# Redesigning a minibinder against a bacterial nucleotidyltransferase

The target is a bacterial protein of the nucleotidyltransferase family, possibly a single domain of it. The binding site brings together its N-terminus, an arginine-rich loop with the neighboring helix, and a strand that runs into a turn.

Target sequence: MTPEARDFFAASLRALAASDVPFLVGGAYALAHHAGMRRRTRDLDVFVRRRDVDAALAVLEAAGYATCVAFPHWLAKAWCGDEHVDVIWSSGNGLAEVDDLWFEHASRGEVFGVEVGLCPAEETIFAKAFIQERERYDGADVAHVLRACCEDLNWPRLVARFGEHWRVLLSQLVLFGFIYPTEQHRIPPWVMRELVARLEAEAAAPPEGGRICRGTLLSRAQYLADVDEGWDDARLWPAGSMTSEEIARWTAAIHEPPPHP

Starting minibinder, 80 residues: QRRRDRLTFDDLIEFVKYWLGLSFTEAELAELKSIFDANATDGVMTVDELVAFLTSPALSKFFDFDDDELREDLQNFVNQ

Modelled complex:
């Protein structure tokens, strides 16, 4: 951490905290709060509702930082030299939209001496469970939050948050029992029974609907061949939340990041 | 420029909280203080000793630092 990066992050948080814009801090700072494991990060991740994005960027611009919308469906950035702050209102796959429940259930913490709201453990698990890239898999973060927070999680809300993507939650809970064999009893039995019952029921039912690929929710790049072969893309409205233009822009950036201002 | 040759527990907490932006619970602070005091000489550590301390197995429940990155960050902190 250079003095310039530290000063930039602290000033950004002070500017946002002095404003009336609601925001949460996520990423490594939220992970440290929930899992107790502290690691060096180069990112400051700020989470806002979609309706507050323009106001958040205006606060950072008034503080002297150039901003850009890197991806219109989920991500903007504020810059100081080569350092950036991420302003986030959804996720790359469009599923983890920041809603009022993120704020209602936020934790409180201190980041660079600024008192802030922190993304809830449940929404942190939800957003990270879908990050299964070739070069980035966030399942270890999910396992660490589960191990630290199991008894304190709002399991009904976590299950509801995954909704139709219950297989992704089940996969992380199955792996949790593999990773920590002595800890699997800490998952509430009703949660595993519910998810296993869904798995059994779906296996017994005839297939419904067209050929859809949901791998595009887990990886920006690794399932594009399926879409090219005619599988429907689960990111695309109405199956998902993204437009074809948003998907095209997100996909184009695999090899070329958005311009730096 | 003022160099610090020896760092107290308060210096460690200032480094982690205000330099790295990370926070602690009251219970974590109490536990960390106990471990620090057991390993510090006269309540202080050098930068080299603090790098070894924060990367030691005893602290792995609190920190996952890379040795070289941590040393650079601590050096920047003490040289401010």
């Amino acid at each position: 951490m250079t003095p310039e990066a530290r000063d930039f992050f602290a000033a950004s948080l002070r500017a946002l905290a002095a404003s009336d814009v609601p925001f949460l801090v996520g990423g490594a700072y939220a992970l440290a709060h929930h899992a107790g494991m502290r690691r060096r990060t180069r990112d400051l991740d700020v989470f806002v509702r979609r309706r507050d994005v323009d106001a958040a960027l205006a606060v950072l611009e008034a503080a002297g930082y150039a901003t850009c919308v890197a991806f219109p469906h989920w991500l903007a950035k504020a810059w100081c030299g080569d350092e950036h702050v991420d302003v986030i209102w959804s996720s790359g796959n469009g599923l983890a939209e920041v809603d009022d429940l993120w704020f209602e259930h936020a934790s409180r913490g201190e980041v660079f001496g600024v008192e802030v709201g922190l993304c809830p453990a449940e929404e942190t698990i939800f957003a990270k469970a879908f990050i299964q890239e070739r070069e980035r898999y966030d399942g270890a973060d999910v396992a660490h939050v589960l191990r630290a927070c199991c008894e304190d999680l709002n399991w009904p809300r976590l299950v509801a948050r995954f909704g139709e993507h219950w297989r992704v939650l089940l996969s992380q809970l199955v792996l949790f029992g593999f990773i920590y064999p002595t800890e699997q009893h800490r998952i509430p039995p009703w949660v595993m029974r519910e998810l296993v019952a869904r798995l059994e029921a779906e296996a017994a039912a005839p297939p419904e609907g067209g050929r859809i690929c949901r791998g595009t929710l887990l990886s920006r790049a690794q399932y594009l061949a399926d879409v090219d072969e005619g599988w429907d893309d689960a990111r695309l409205w109405p199956a998902g939340s993204m437009t074809s233009e948003e998907i095209a822009r997100w996909t184009a950036a695999i090899h070329e990041p958005p311009p730096h201002p | 420029q003022r160099r610090r040759d020896r760092l107290t527990f308060d210096d460690l907490i200032e480094f982690v909280k205000y330099w790295l932006g990370l926070s602690f619970t009251e219970a974590e602070l109490a536990e960390l203080k106990s471990i620090f005091d057991a390993n510090a000489t006269d309540g202080v550590m050098t930068v080299d000793e603090l790098v070894a301390f924060l990367t030691s197995p005893a602290l792995s429940k609190f920190f996952d630092f890379d040795d070289d990155e941590l040393r650079e960050d601590l050096q920047n902190f003490v040289n401010q």

At the start, the binder's first helix lay against target P3, R6, E110 and G113. Its loops and other helices gathered around target R38, R39 and R40. Every structure and every effect on binding described here came from computation, with no experimental measurement. Each variant was built on the incumbent, the best design up to that point, and compared with it.

## 1. Y18N/F24L/D64E

With Y18N/F24L/D64E installed, the binder was predicted to be inferior. In helix 1, Y18 had rested on target G113, whereas the smaller asparagine only grazed target R6 and F112. In the loops, L24 still lay against target R38, and E64 kept both the packing on target M37 and the backbone hydrogen bond to R38. No single change could be blamed.

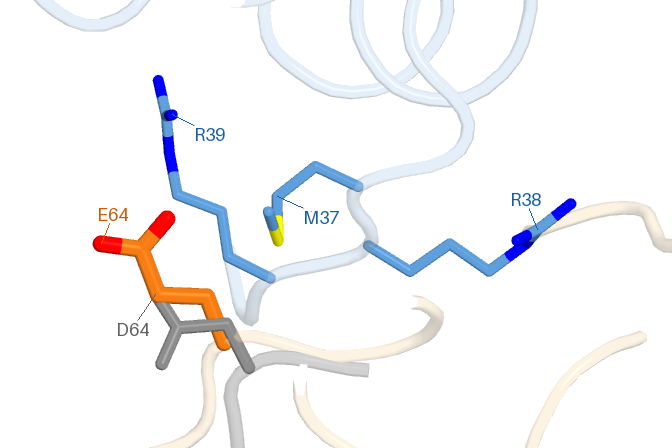
D64E beside target M37, R38 and R39, with the old side chain gray, the new one orange and target residues blue. Only one of the repeated predictions is pictured each time, with dashes for its possible hydrogen bonds; the description keeps to bonds found in a majority of the models.

## 2. G21W/F63E

The G21W/F63E variant's predicted affinity fell sharply, and no reliable complex emerged. Binder G21, just past helix 1, had skimmed target Y29 and E110 through F112, where a tryptophan may not fit. F63E also traded an aromatic ring against target R38 for a charge. Either could have been responsible.

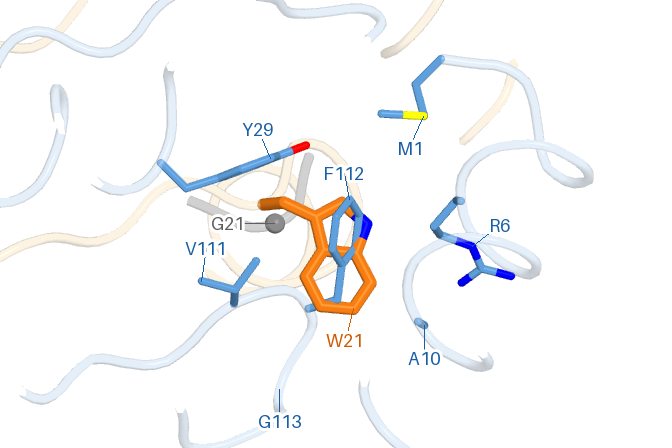
G21W laid onto the earlier design's pose, with target M1, R6, A10, Y29, V111, F112 and G113.

## 3. E28K/F62M

Modeling E28K/F62M suggested severely impaired binding, with no dependable placement on the target. E28, in helix 2, had formed a salt bridge with target R38, which a lysine would be expected to repel. F62, in helix 4, had bonded to R38 through its backbone, something methionine could also do, so the charge reversal was the likelier cause.

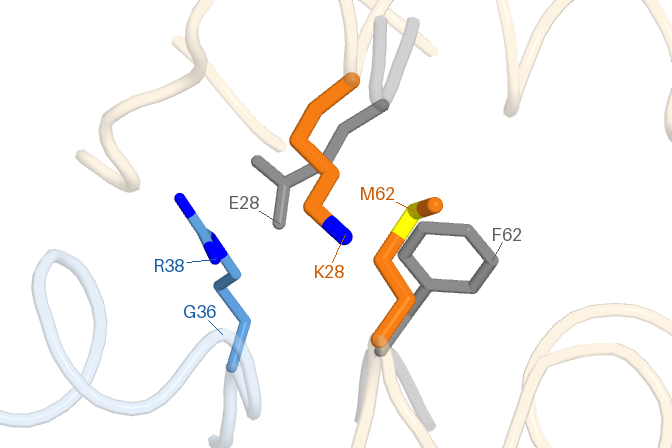
F62M and E28K with target G36 and R38.

## 4. G21V/E69Q

Judged against the incumbent, G21V/E69Q conferred much weaker predicted binding, and the binder's position became uncertain. Valine put a branched side chain where the loop had carried none. In helix 5, glutamine removed a negative charge that had lain against target R40. Crowding and lost attraction were both plausible.

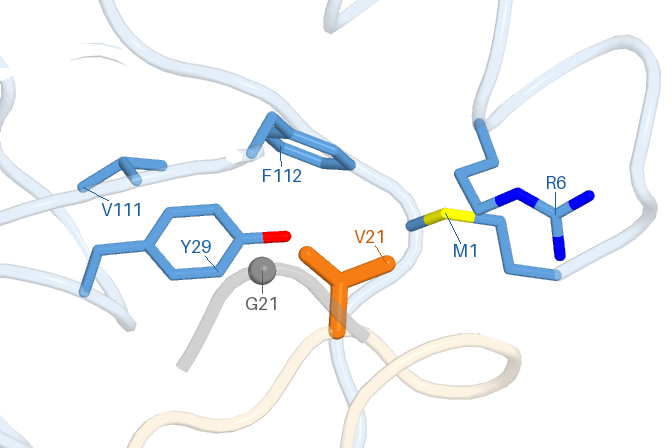
G21V with target M1, R6, Y29, V111 and F112.

## 5. K17R/L22F/A30K

Once K17R/L22F/A30K was introduced, the binder became tighter in the prediction. In the loop after helix 1, L22 had packed against target Y29 and R38, and the larger phenylalanine also reached A32 and R39. Nearby, new hydrogen bonds joined the backbone of binder L20 to target Y29, and that of binder G21 to the target F112 backbone.

R17 preserved the salt bridge to target E110, while position 30 made no lasting contact. A better fit from F22 was the natural inference, though it was never tried alone. All three changes were carried forward.

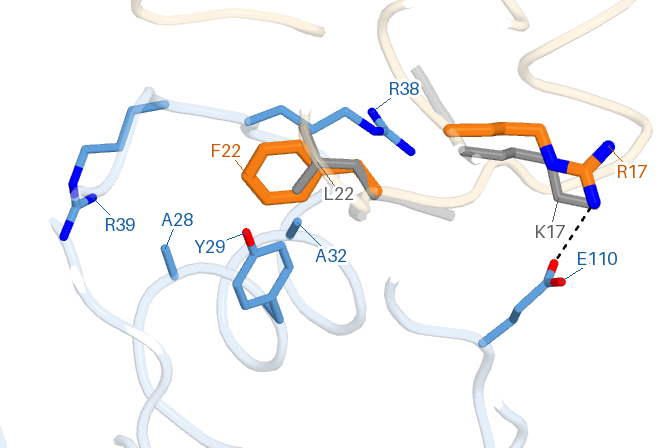
L22F and K17R with target A28, Y29, A32, R38, R39 and E110.

## 6. Y18N/A27K

With Y18N/A27K installed, the binder was predicted to be about equivalent, and the incumbent stayed. Y18 now only brushed the target, as did asparagine, and position 27 in helix 2 remained off the interface. This hinted that F24L or D64E had caused the loss in variant 1, although the background had since changed.

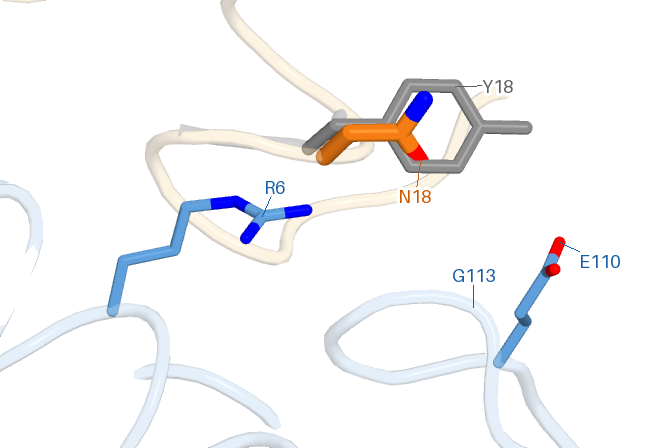
Y18N with target R6, E110 and G113.

## 7. Y18I/F22V

The Y18I/F22V variant's computed affinity dropped steeply, leaving no trustworthy binding arrangement. Valine probably could not span the surface that F22 had covered, from target Y29 and A32 to R38 and R39. The lightly engaged position 18 seemed a less likely source of trouble.

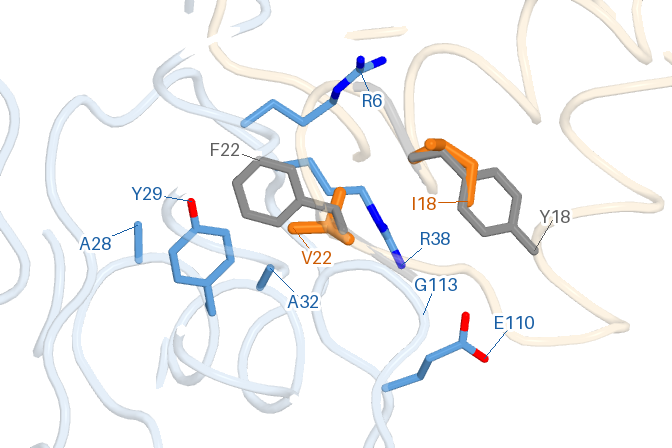
F22V and Y18I with target R6, A28, Y29, A32, R38, E110 and G113.

## 8. L7M/Y18V

In the model, L7M/Y18V appeared to leave binding essentially unaffected, and it was not kept. Loop position 7 had no persistent contact with either side chain, and V18 only grazed target R6 and F112. This tolerance of a branched residue at 18 pointed further toward F22V as the problem in variant 7.

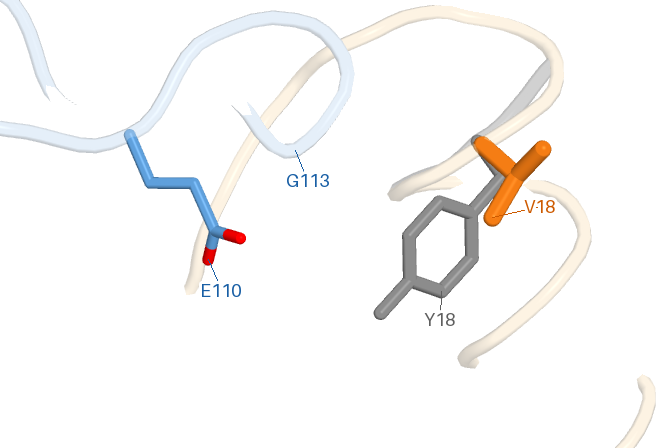
Y18V with target E110 and G113.

## 9. G21P/E69D

Against the incumbent, G21P/E69D conferred greatly diminished predicted binding, with no credible docking. The G21 backbone had hydrogen-bonded to target F112, and proline both lacks an amide hydrogen and restricts how a loop can bend. Aspartate kept the charge at 69 but shortened its reach toward target R40, which may also have mattered.

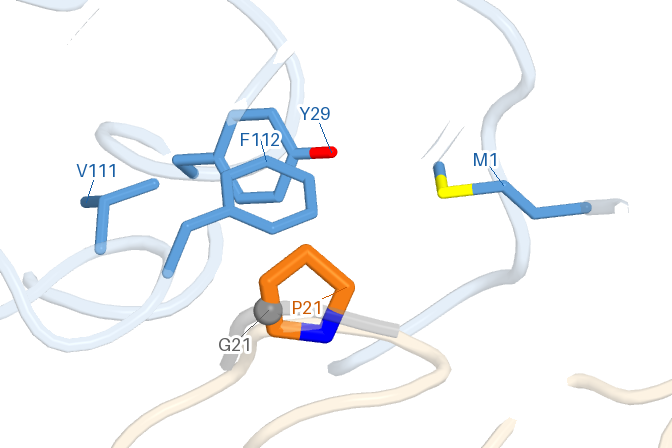
G21P with target M1, Y29, V111 and F112.

## 10. R17P/W19F/L20K

Once R17P/W19F/L20K was introduced into helix 1, the modeled binder became weaker. Proline gave up the salt bridge to target E110 and may have strained the helix. W19 had hydrogen-bonded to the target M1 backbone and packed against M1, P3 and R6, but phenylalanine, lacking the indole NH, kept only R6. K20 retained the backbone bond to target Y29.

Elsewhere, binder D73 lost its salt bridge to target R40. New contacts from binder Y18 and D64 evidently did not compensate.

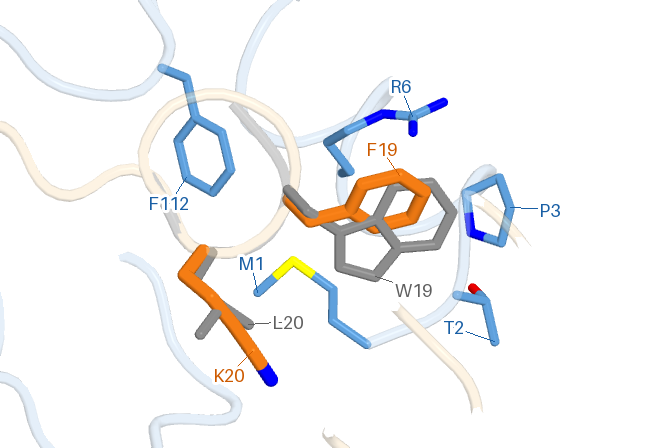
W19F and L20K with target M1, T2, P3, R6 and F112.

## 11. W19L/F65Q

With W19L/F65Q installed, the binder was expected to be inferior. Leucine, like phenylalanine, held on to target R6 but lost M1 and P3. Loop residue 65 exchanged its packing on target R39 for contact with R40 and hydrogen bonds to the R38 and R40 backbone. Losing tryptophan's grip on the N-terminus was a plausible cost shared with variant 10.

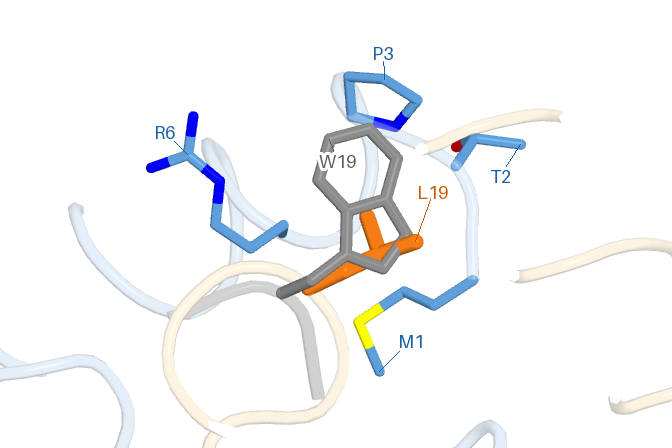
W19L with target M1, T2, P3 and R6.

## 12. F22L/E28I

The F22L/E28I variant's predicted affinity decreased drastically, and its binding mode was unresolved. Leucine had supported an interface in the starting design, so reverting position 22 seemed insufficient to explain this. Suspicion fell on isoleucine, which could not replace the salt bridge from E28 to target R38.

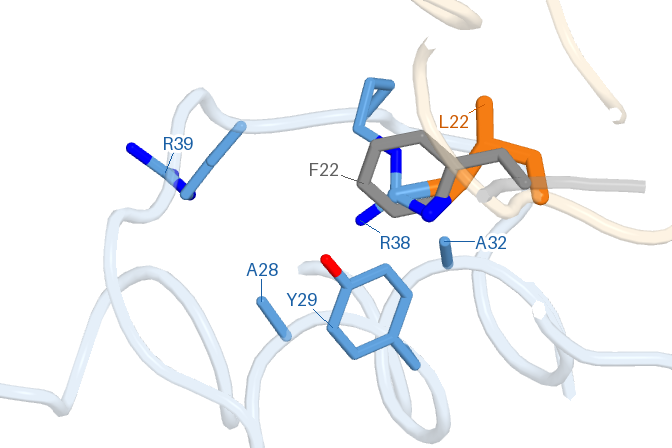
F22L with target A28, Y29, A32, R38 and R39.

## 13. F62V/F63W

When modeled, F62V/F63W appeared to impair binding. V62 kept the backbone bond to target R38, and W63 still leaned on that arginine. However, binder D64 shifted from target M37 to R39, and binder D73 stopped packing against R40. The altered side chains may have unsettled the fit along this target loop.

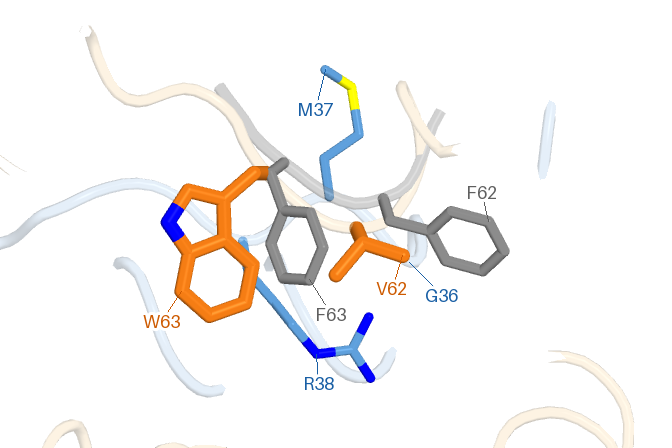
F62V and F63W with target G36, M37 and R38.

## 14. F22D/Q80L

Judged against the incumbent, F22D/Q80L conferred far poorer computed binding, without a convincing complex. Despite the nearby target arginines, a small charged aspartate was probably a poor substitute for a ring resting on target Y29 and A32. The binder's terminal Q80 had made only glancing contact with target P3 and R6, making it the lesser suspect.

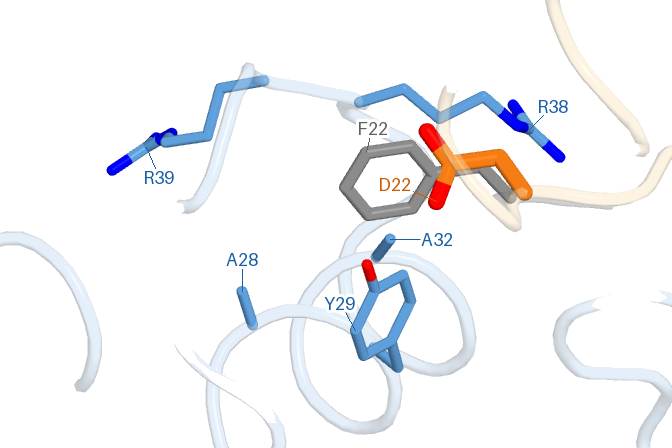
F22D with target A28, Y29, A32, R38 and R39.

## 15. V16M/K61R

Once V16M/K61R was introduced, the binder was predicted to be tighter. The contacts did not explain why. In helix 1, methionine lost valine's faint touch on target R38. In helix 4, arginine skimmed target G36 and M37 just as lysine had, while binder D64 stopped packing against M37. Both changes joined the incumbent.

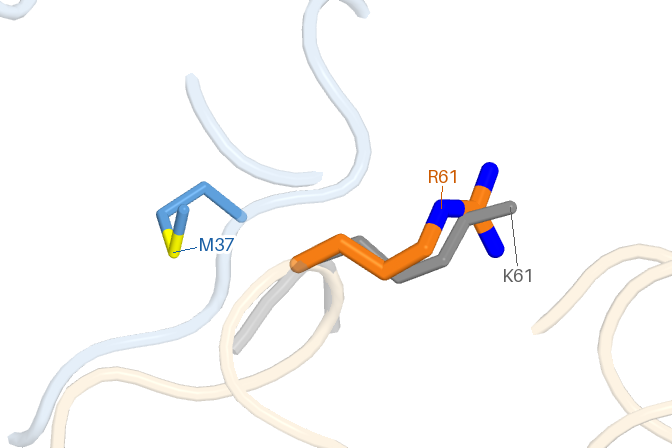
K61R with target M37.

## 16. E28R/E69R

With E28R/E69R installed, the binder was predicted to be far inferior and could not be placed reliably. In the incumbent, E28 formed a salt bridge with target R38, and E69 with target R40. Both reversals probably turned attraction into repulsion.

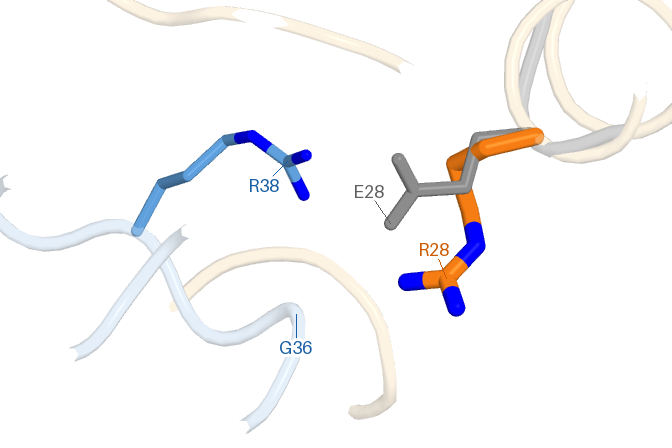
E28R laid onto the earlier design's pose, with target G36 and R38.

## What this target wants from a binder

The best design was variant 15, carrying V16M/K17R/L22F/A30K/K61R. It had a confidently modeled interface and far better predicted binding than the start.

Final sequence: QRRRDRLTFDDLIEFMRYWLGFSFTEAELKELKSIFDANATDGVMTVDELVAFLTSPALSRFFDFDDDELREDLQNFVNQ

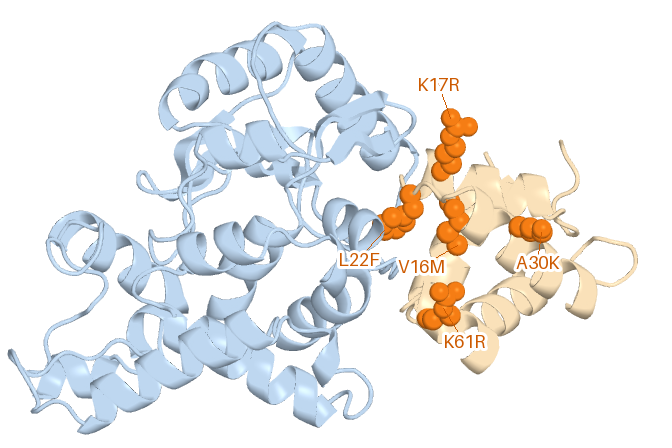
The whole final complex, with the target pale blue, the binder pale orange and side chains that differ from the start as orange spheres.

The predictions favored acidic residues at binder 28, 69 and 73, facing target R38 and R40, and a basic residue at 17, facing target E110. They favored phenylalanines at binder 24, 63 and 65 against the arginine loop, with the backbones of 62 and 64 bonding to target R38.

Around the end of the binder's first helix, they favored tryptophan at 19 for the target's N-terminus, glycine at 21 beside target F112, and phenylalanine at 22 across target Y29 and A32. Binder position 18 accepted smaller residues once F22 was in place.

Changes came in groups, so these preferences remain inferences. The largest predicted losses accompanied replacing G21 or E69, shrinking F22 to valine or aspartate, and removing the negative charge at 28, making those the changes to avoid.